# Editing a nanobody against a Paucilactobacillus acetyl-CoA carboxylase

Target, possibly a single domain of the enzyme: MIETVKQASELIIERLDKAFKPKLHHRYQLMVVDNVYDQTYNFFLDIWHQHNRRRSIPLHSVVTYELQFLEQVINQITANTNLTIVYINFHQQRWPLSQRIIYGRTLDVNKQRKS

Starting nanobody: QVQLQESGGGLVMTGGSLRLSCAVSGRTSSVSAVAWFRQAPGKEREFVSGMRLLTGRTYSADSVKDRFTISRDKTKNTVYLQMNSLKPEDTAVYYCAAVVKFDPGSYPLPDVYNYWGQGTQVTVSS

Folding the sequences together gives this model.
Amino acid sequence: MIETVKQASELIIERLDKAFKPKLHHRYQLMVVDNVYDQTYNFFLDIWHQHNRRRSIPLHSVVTYELQFLEQVINQITANTNLTIVYINFHQQRWPLSQRIIYGRTLDVNKQRKS
Amino acid sequence: QVQLQESGGGLVMTGGSLRLSCAVSGRTSSVSAVAWFRQAPGKEREFVSGMRLLTGRTYSADSVKDRFTISRDKTKNTVYLQMNSLKPEDTAVYYCAAVVKFDPGSYPLPDVYNYWGQGTQVTVSS
């Protein structure tokens, strides 16, 4: 069946909370990637353990490839968490509802050196 | 705004049980999580247990996770702390707290919570 905004946002928050380990000092942020090749919006949790160790844990792929749907999912997430959200490959598109520009990075995974 | 009112504290014998209630009122739809803290005389305020309201996921301090259970009644906007197998070291004032936006890495920190109740005393005697 077709995923709703509520279903996507609850799943992302649940998986975010599940990845948290309360006894460890971790720094967290959300990363949202516009995958134009697969036509999905991919959500990751970035976790730092100490200064130099960053991991990206996949949380969910939103297959409804509509920016307005994504904006509604993001709004639900930001109502529930203060985590910073980093946007990758959105190329200064505008959010359809708020009309704000999506500031982020452009990443060419084949050209950017990263492990 | 949001108001919190604790109830259910009192005197109980070692090994006994007690259930605390936190009634949440006001703009309750803006609250993303509720937590219980406690403070014994001369000690810092300590995280006990909390719940993210959207999903129902709970978090508990290791010292109590086998004995204390947080739960809620959505219809009454009330969060509960069931305390079993009580020990003298559980003696403290217990506070209910609420936060508008909840981060997984900061849940034990009192400073992130926006609203606080006035506290209810729990005393566990030998």
């Amino acid at each position: 069946m077709i995923e709703t905004v509520k279903q996507a946002s609850e799943l992302i928050i649940e998986r975010l909370d599940k990845a948290f380990k309360p006894k460890l000092h971790h720094r967290y942020q959300l990363m949202v990637v516009d995958n134009v090749y697969d036509q999905t919006y991919n959500f990751f949790l970035d976790i730092w353990h100490q200064h130099n160790r960053r991991r990206s844990i996949p949380l969910h792929s939103v297959v409804t490839y509509e920016l307005q749907f994504l904006e509604q999912v993001i709004n639900q997430i930001t109502a529930n968490t203060n985590l910073t959200i980093v946007y990758i490959n959105f190329h200064q598109q505008r959010w359809p509802l708020s009309q704000r520009i999506i500031y982020g990075r452009t990443l060419d995974v084949n050209k950017q050196r990263k492990s | 705004q949001v108001q919190l009112q604790e109830s259910g504290g009192g005197l109980v014998m070692t090994g006994g049980s007690l259930r605390l209630s936190c009634a949440v009122s006001g703009r309750t739809s803006s609250v993303s999580a509720v937590a219980w803290f406690r403070q014994a005389p001369g000690k810092e305020r300590e995280f006990v247990s909390g719940m993210r309201l959207l999903t129902g996921r709970t978090y508990s301090a290791d010292s109590v996770k086998d004995r204390f259970t947080i739960s809620r009644d959505k219809t009454k906007n009330t969060v509960y702390l069931q305390m079993n197998s009580l020990k003298p070291e559980d003696t403290a004032v217990y506070y209910c707290a609420a936060v508008v936006k909840f981060d997984p890495g900061s849940y034990p920190l009192p400073d992130v919570y926006n609203y606080w109740g006035q506290g209810t005393q729990v005393t566990v005697s030998s």

The target site spans a helical stretch (E10 to K18), the loop after it (F20, P22, K23), strand residues H26 and Y28, and a helix ending in a loop (T78 to L83). All structures and outcomes here are computed, and none has experimental confirmation.

Numbering is sequential along each chain, not an antibody scheme. Every edit is to the binder, and each variant is compared with the current lead, initially the starting nanobody.

## T55→H and P104→V

What happens to binding with T55→H and P104→V?

Result: Predicted binding gets much weaker. In CDR2, T55 rests against the target's I13 and E14, while P104 in CDR3 meets its L16 and F20. The variant has no reliable pose. Histidine may crowd the helix, or valine may loosen the loop, but their effects cannot be separated.

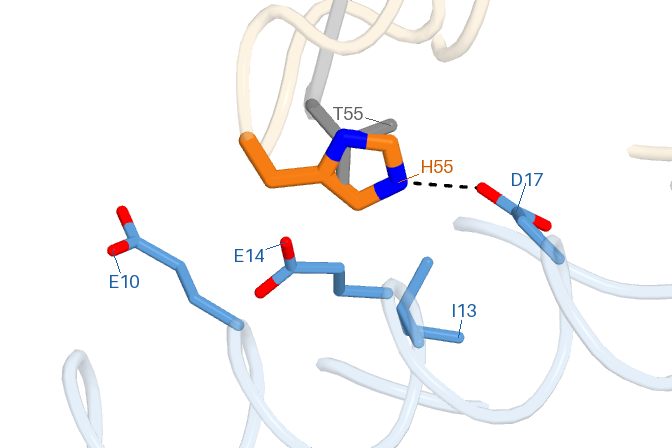
T55→H, with the old side chain gray, the new one orange, and target E10, I13, E14 and D17 blue. Throughout, dashed lines are the polar contacts of just the one model drawn; the discussion ignores those that don't recur across predictions.

## D103→H

How does D103→H affect the favourability of binding?

Result: It goes down in the prediction. D103 in CDR3 hydrogen-bonds to the target's T81 and N82 backbone and touches L83. A bulkier ring probably cannot reproduce that geometry, though the variant's placement is too uncertain to tell.

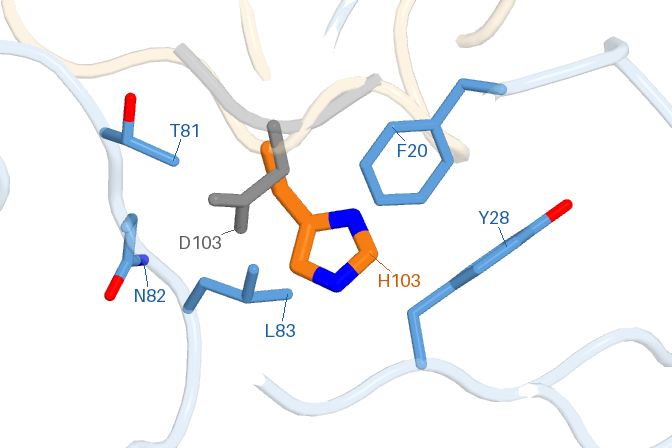
D103→H beside target T81, N82 and L83.

## R52→P

Does R52→P weaken the interaction?

Result: Yes, the modelled interaction weakens greatly. R52 in CDR2 lies against the target's I13, forms a salt bridge with D17 and hydrogen-bonds to the N80 backbone. Proline offers neither charge nor a hydrogen-bond donor, which may explain why no convincing pose emerges.

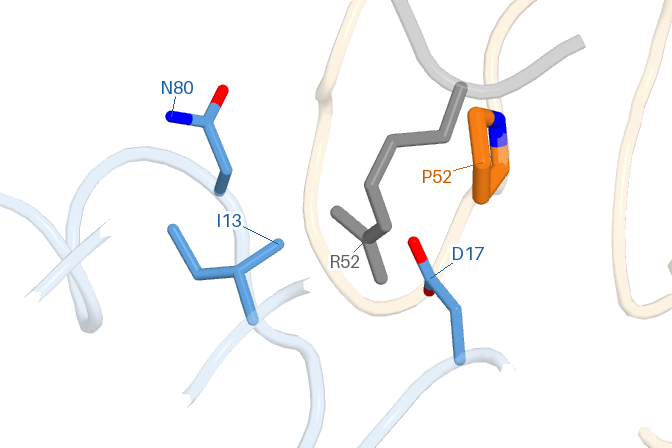
R52→P beside target I13, D17 and N80.

## S32→G and R57→K

S32→G with R57→K: good idea or bad idea for binding?

Result: Bad idea, as predicted binding drops. In CDR1, serine sits against the target's N80, which glycine only grazes. In CDR2, lysine keeps arginine's charge but loses the salt bridge to target E14 and the contact with D17, just brushing K18. Binder D103 also loses its bond to the N82 backbone. Either edit could be responsible.

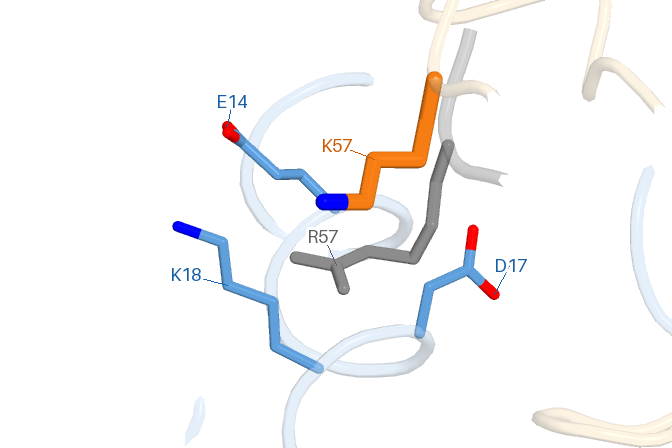
R57→K beside target E14, D17 and K18.

## R52→T

What effect does R52→T have on affinity?

Result: Predicted affinity decreases sharply, and the binder cannot be placed with confidence. Threonine is short and neutral, so it presumably cannot span the target's D17 and N80 as arginine does.

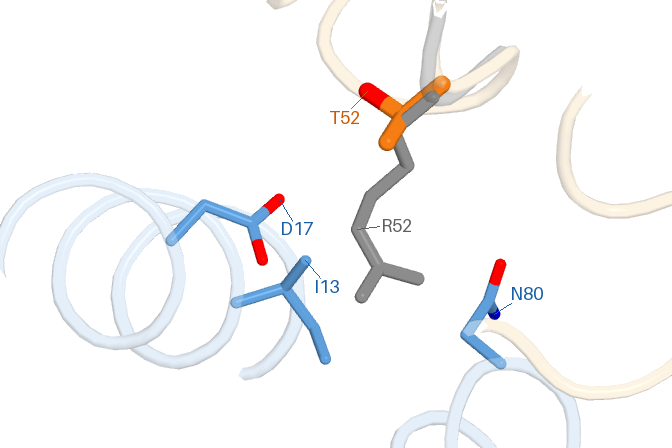
R52→T laid onto the earlier pose, beside target I13, D17 and N80.

## T55→I

Is binding gained or reduced with T55→I?

Result: Greatly reduced in the model, with no dependable pose. More hydrocarbon might seem to suit the target's I13, but acidic E14 and D17 are also close. A small, polar side chain may fit this mixed surface better.

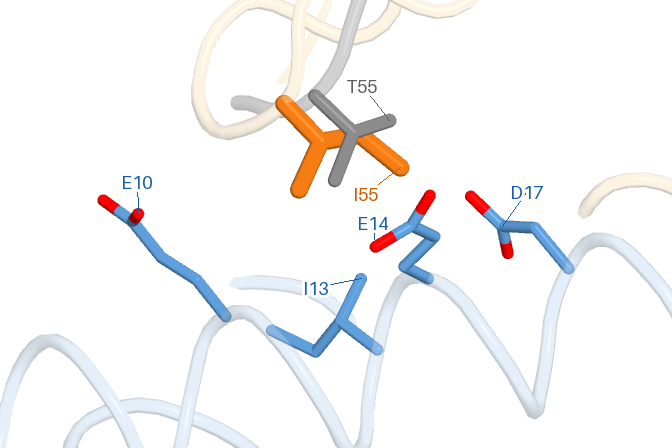
T55→I beside target I13, E14 and D17.

## S32→K

What happens to binding if we go with S32→K?

Result: Predicted binding gets far weaker, and the pose becomes uncertain. Serine sits directly against the target's N80, where a long, charged lysine may lack room.

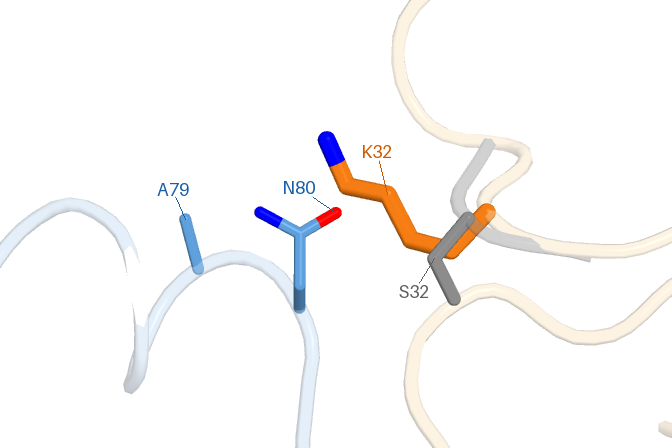
S32→K beside target A79 and N80.

## S32→T and Y59→F

How do S32→T and Y59→F affect the favourability of binding?

Result: Computed favourability is about the same, so the current lead stays. Threonine keeps both the hydroxyl and the contact with target N80. In CDR2, phenylalanine gives up tyrosine's hydrogen bond to target D17 but still leans on that residue. The bond seems dispensable, unless the edits offset each other.

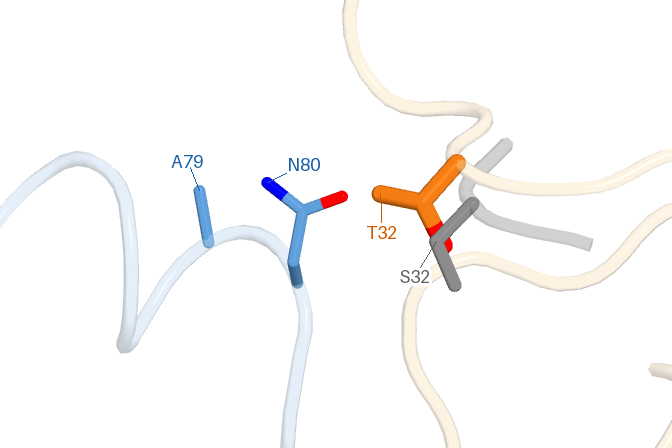
S32→T beside target A79 and N80.

## L54→N and P104→L

Do L54→N and P104→L weaken the interaction?

Result: Yes, severely in the prediction, leaving no trustworthy pose. L54 in CDR2 covers the target's E10, I13 and N80, and asparagine removes that hydrophobic cover. Leucine might suit target L16 and F20, but lacks the rigidity of P104. Neither edit can be singled out.

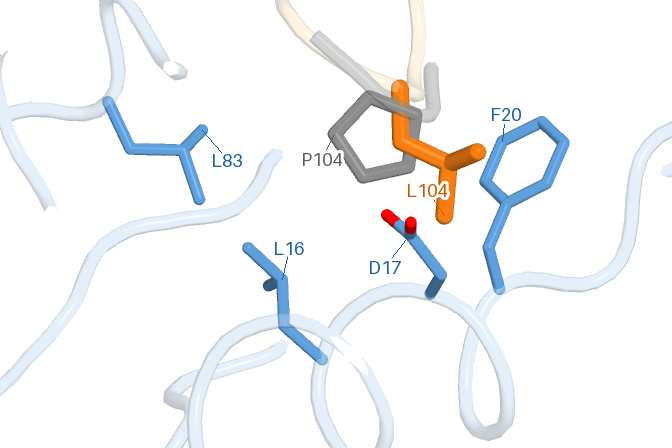
P104→L laid onto the earlier pose, beside target L16, D17, F20 and L83.

## F102→N

Is F102→N a good idea for binding?

Result: No, predicted binding drops steeply and the pose is unresolved. F102 in CDR3 only skims the target's N80, T81 and N82, so its contacts do not explain the loss. The ring may support the loop's shape.

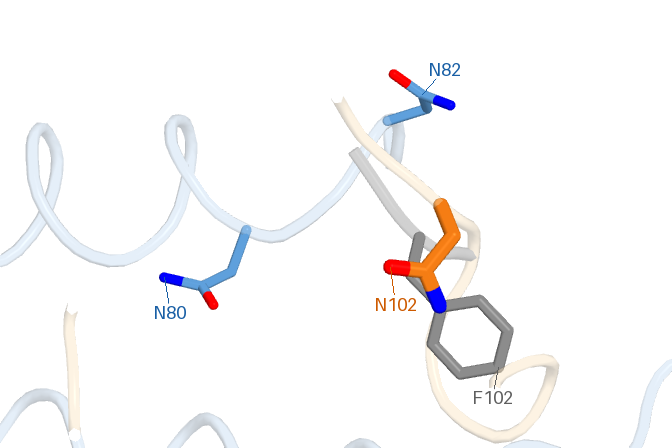
F102→N beside target N80 and N82.

## P108→N

How does P108→N affect affinity?

Result: Predicted affinity increases, and this variant becomes the current lead. Neither residue at this CDR3 position touches the target consistently, so contacts offer no explanation. Removing proline may let the loop settle more favourably.

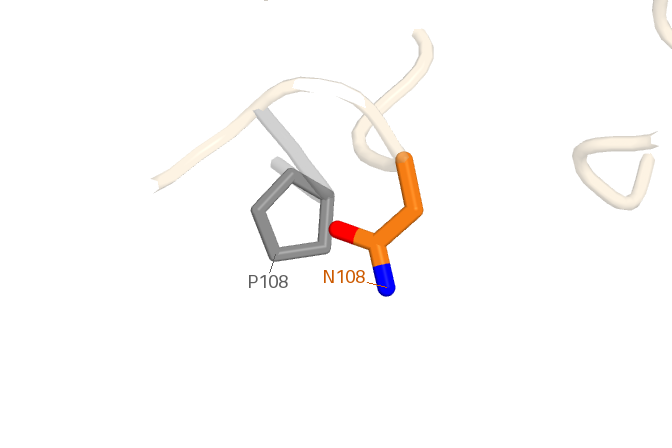
P108→N, with no target residue close enough to be drawn.

## S32→V

Is binding gained or reduced with S32→V?

Result: Predicted binding is much reduced, with no credible pose. Valine resembles the threonine tolerated earlier, alongside Y59→F, but has no hydroxyl. This suggests that the contact with target N80 needs polarity as well as small size.

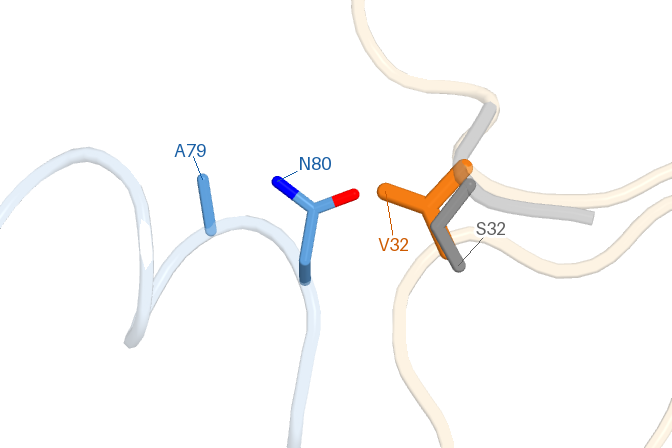
S32→V beside target A79 and N80.

## R52→T and P104→Y

What happens to binding with R52→T and P104→Y?

Result: It improves in the prediction, and both edits join N108 in the current lead. In the preceding lead, P104 touches the target's D17 and F20. Tyrosine also reaches L16, Y28, T81 and L83 and hydrogen-bonds to D17. T52 hydrogen-bonds to D17 too, but loses arginine's salt bridge and its contacts with I13 and N80.

The pose shifts. Binder S32 gains a hydrogen bond to the N80 backbone, and T55 leaves I13 and bonds to D17. Binder R57 loses its E14 salt bridge and K18 contact. Since R52→T fared poorly in the starting design, tyrosine is the likelier source of the gain, though this variant does not isolate it.

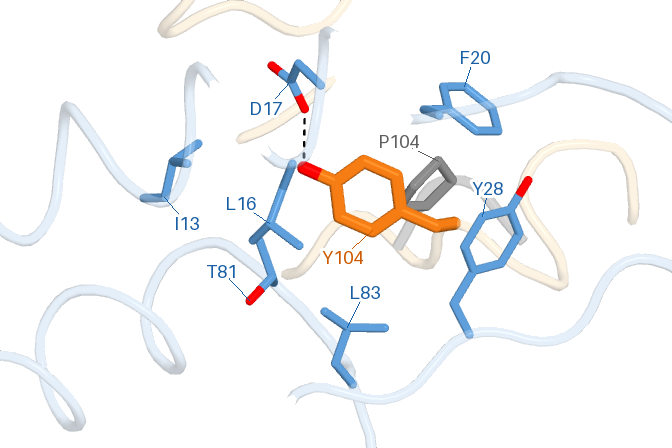
P104→Y, with the old binder laid onto the new pose, beside target L16, D17, F20, Y28, T81 and L83.

## T52→R

How does T52→R affect the favourability of binding?

Result: Computed favourability goes up greatly, making this the current lead. Arginine replaces threonine's hydrogen bond to target D17 with a salt bridge and also hydrogen-bonds to N80. Binder T55 regains target I13, while D103 packs less against N82.

This variant differs from the P108→N design only by Y104, so tyrosine earns credit for the earlier gain. It apparently masked the cost of losing arginine.

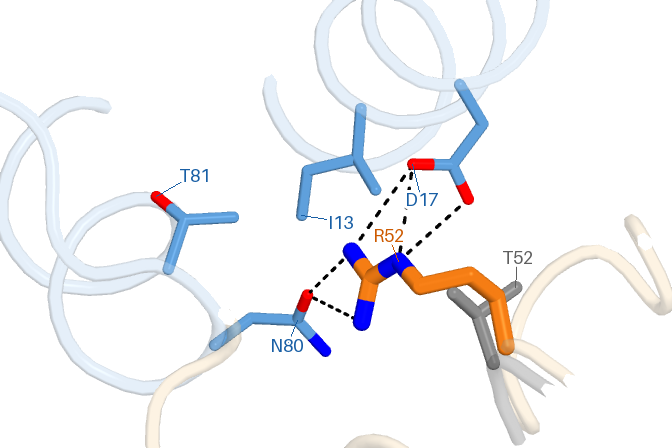
T52→R beside target I13, D17, N80 and T81.

## V100→I

Does V100→I weaken the interaction?

Result: No, the modelled interaction is essentially unaffected, and the edit is not kept. Both side chains at this CDR3 position only brush the target's A79 and N80, so the extra carbon seems to add little.

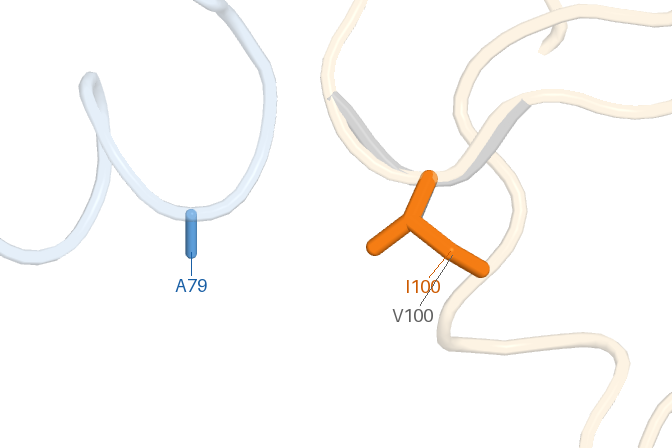
V100→I beside target A79.

## Y104→K

Y104→K: good idea or bad idea for binding?

Result: Bad idea, with predicted binding falling sharply and no reliable pose. Lysine could in principle pair with the target's D17, but it probably cannot replace a ring against the largely hydrophobic L16, F20, Y28 and L83.

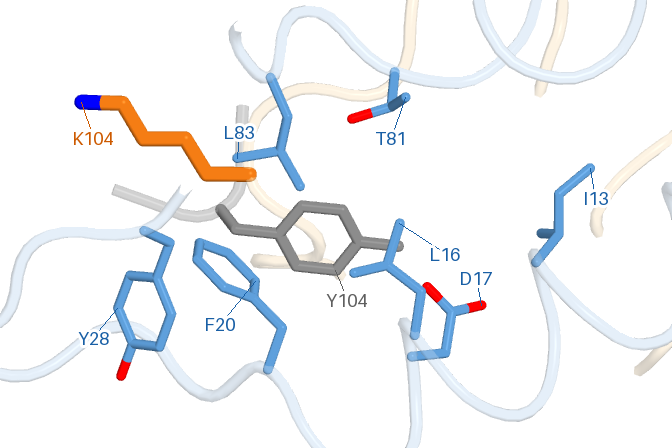
Y104→K beside target L16, D17, F20, Y28 and L83.

## What this target wants

The best design carries P104→Y and P108→N, with R52 restored. It has a confidently modelled interface and is predicted to bind far better than the start.

Final nanobody: QVQLQESGGGLVMTGGSLRLSCAVSGRTSSVSAVAWFRQAPGKEREFVSGMRLLTGRTYSADSVKDRFTISRDKTKNTVYLQMNSLKPEDTAVYYCAAVVKFDYGSYNLPDVYNYWGQGTQVTVSS

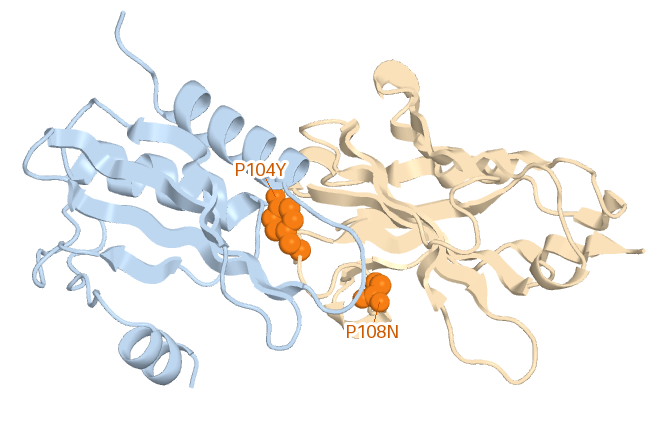
The final complex, with the target pale blue, the binder pale orange and the side chains that differ from the start as orange spheres.

The predictions favor arginine at binder position 52, linking the target's D17 and N80. They favor tyrosine at 104, with its ring against the patch around target F20 and its hydrogen bond to D17. Binder positions 32 and 55 appear to need small hydroxyl-bearing side chains, facing N80 and D17 respectively.

Binder K101, F102 and D103 run along the target's T78 to N82 stretch, and the predictions favor keeping F102 and D103. Asparagine is preferred to proline at 108, probably for indirect reasons. Binder L54 covers target E10 and I13, R57 bonds to the backbone of D17 and F20, and Y59 and Y107 rest on F20 and P22, but none was edited alone.

The predictions argue against shortening R52, putting lysine or valine at 32, making 55 larger and hydrophobic, or trading the ring at 104 for lysine.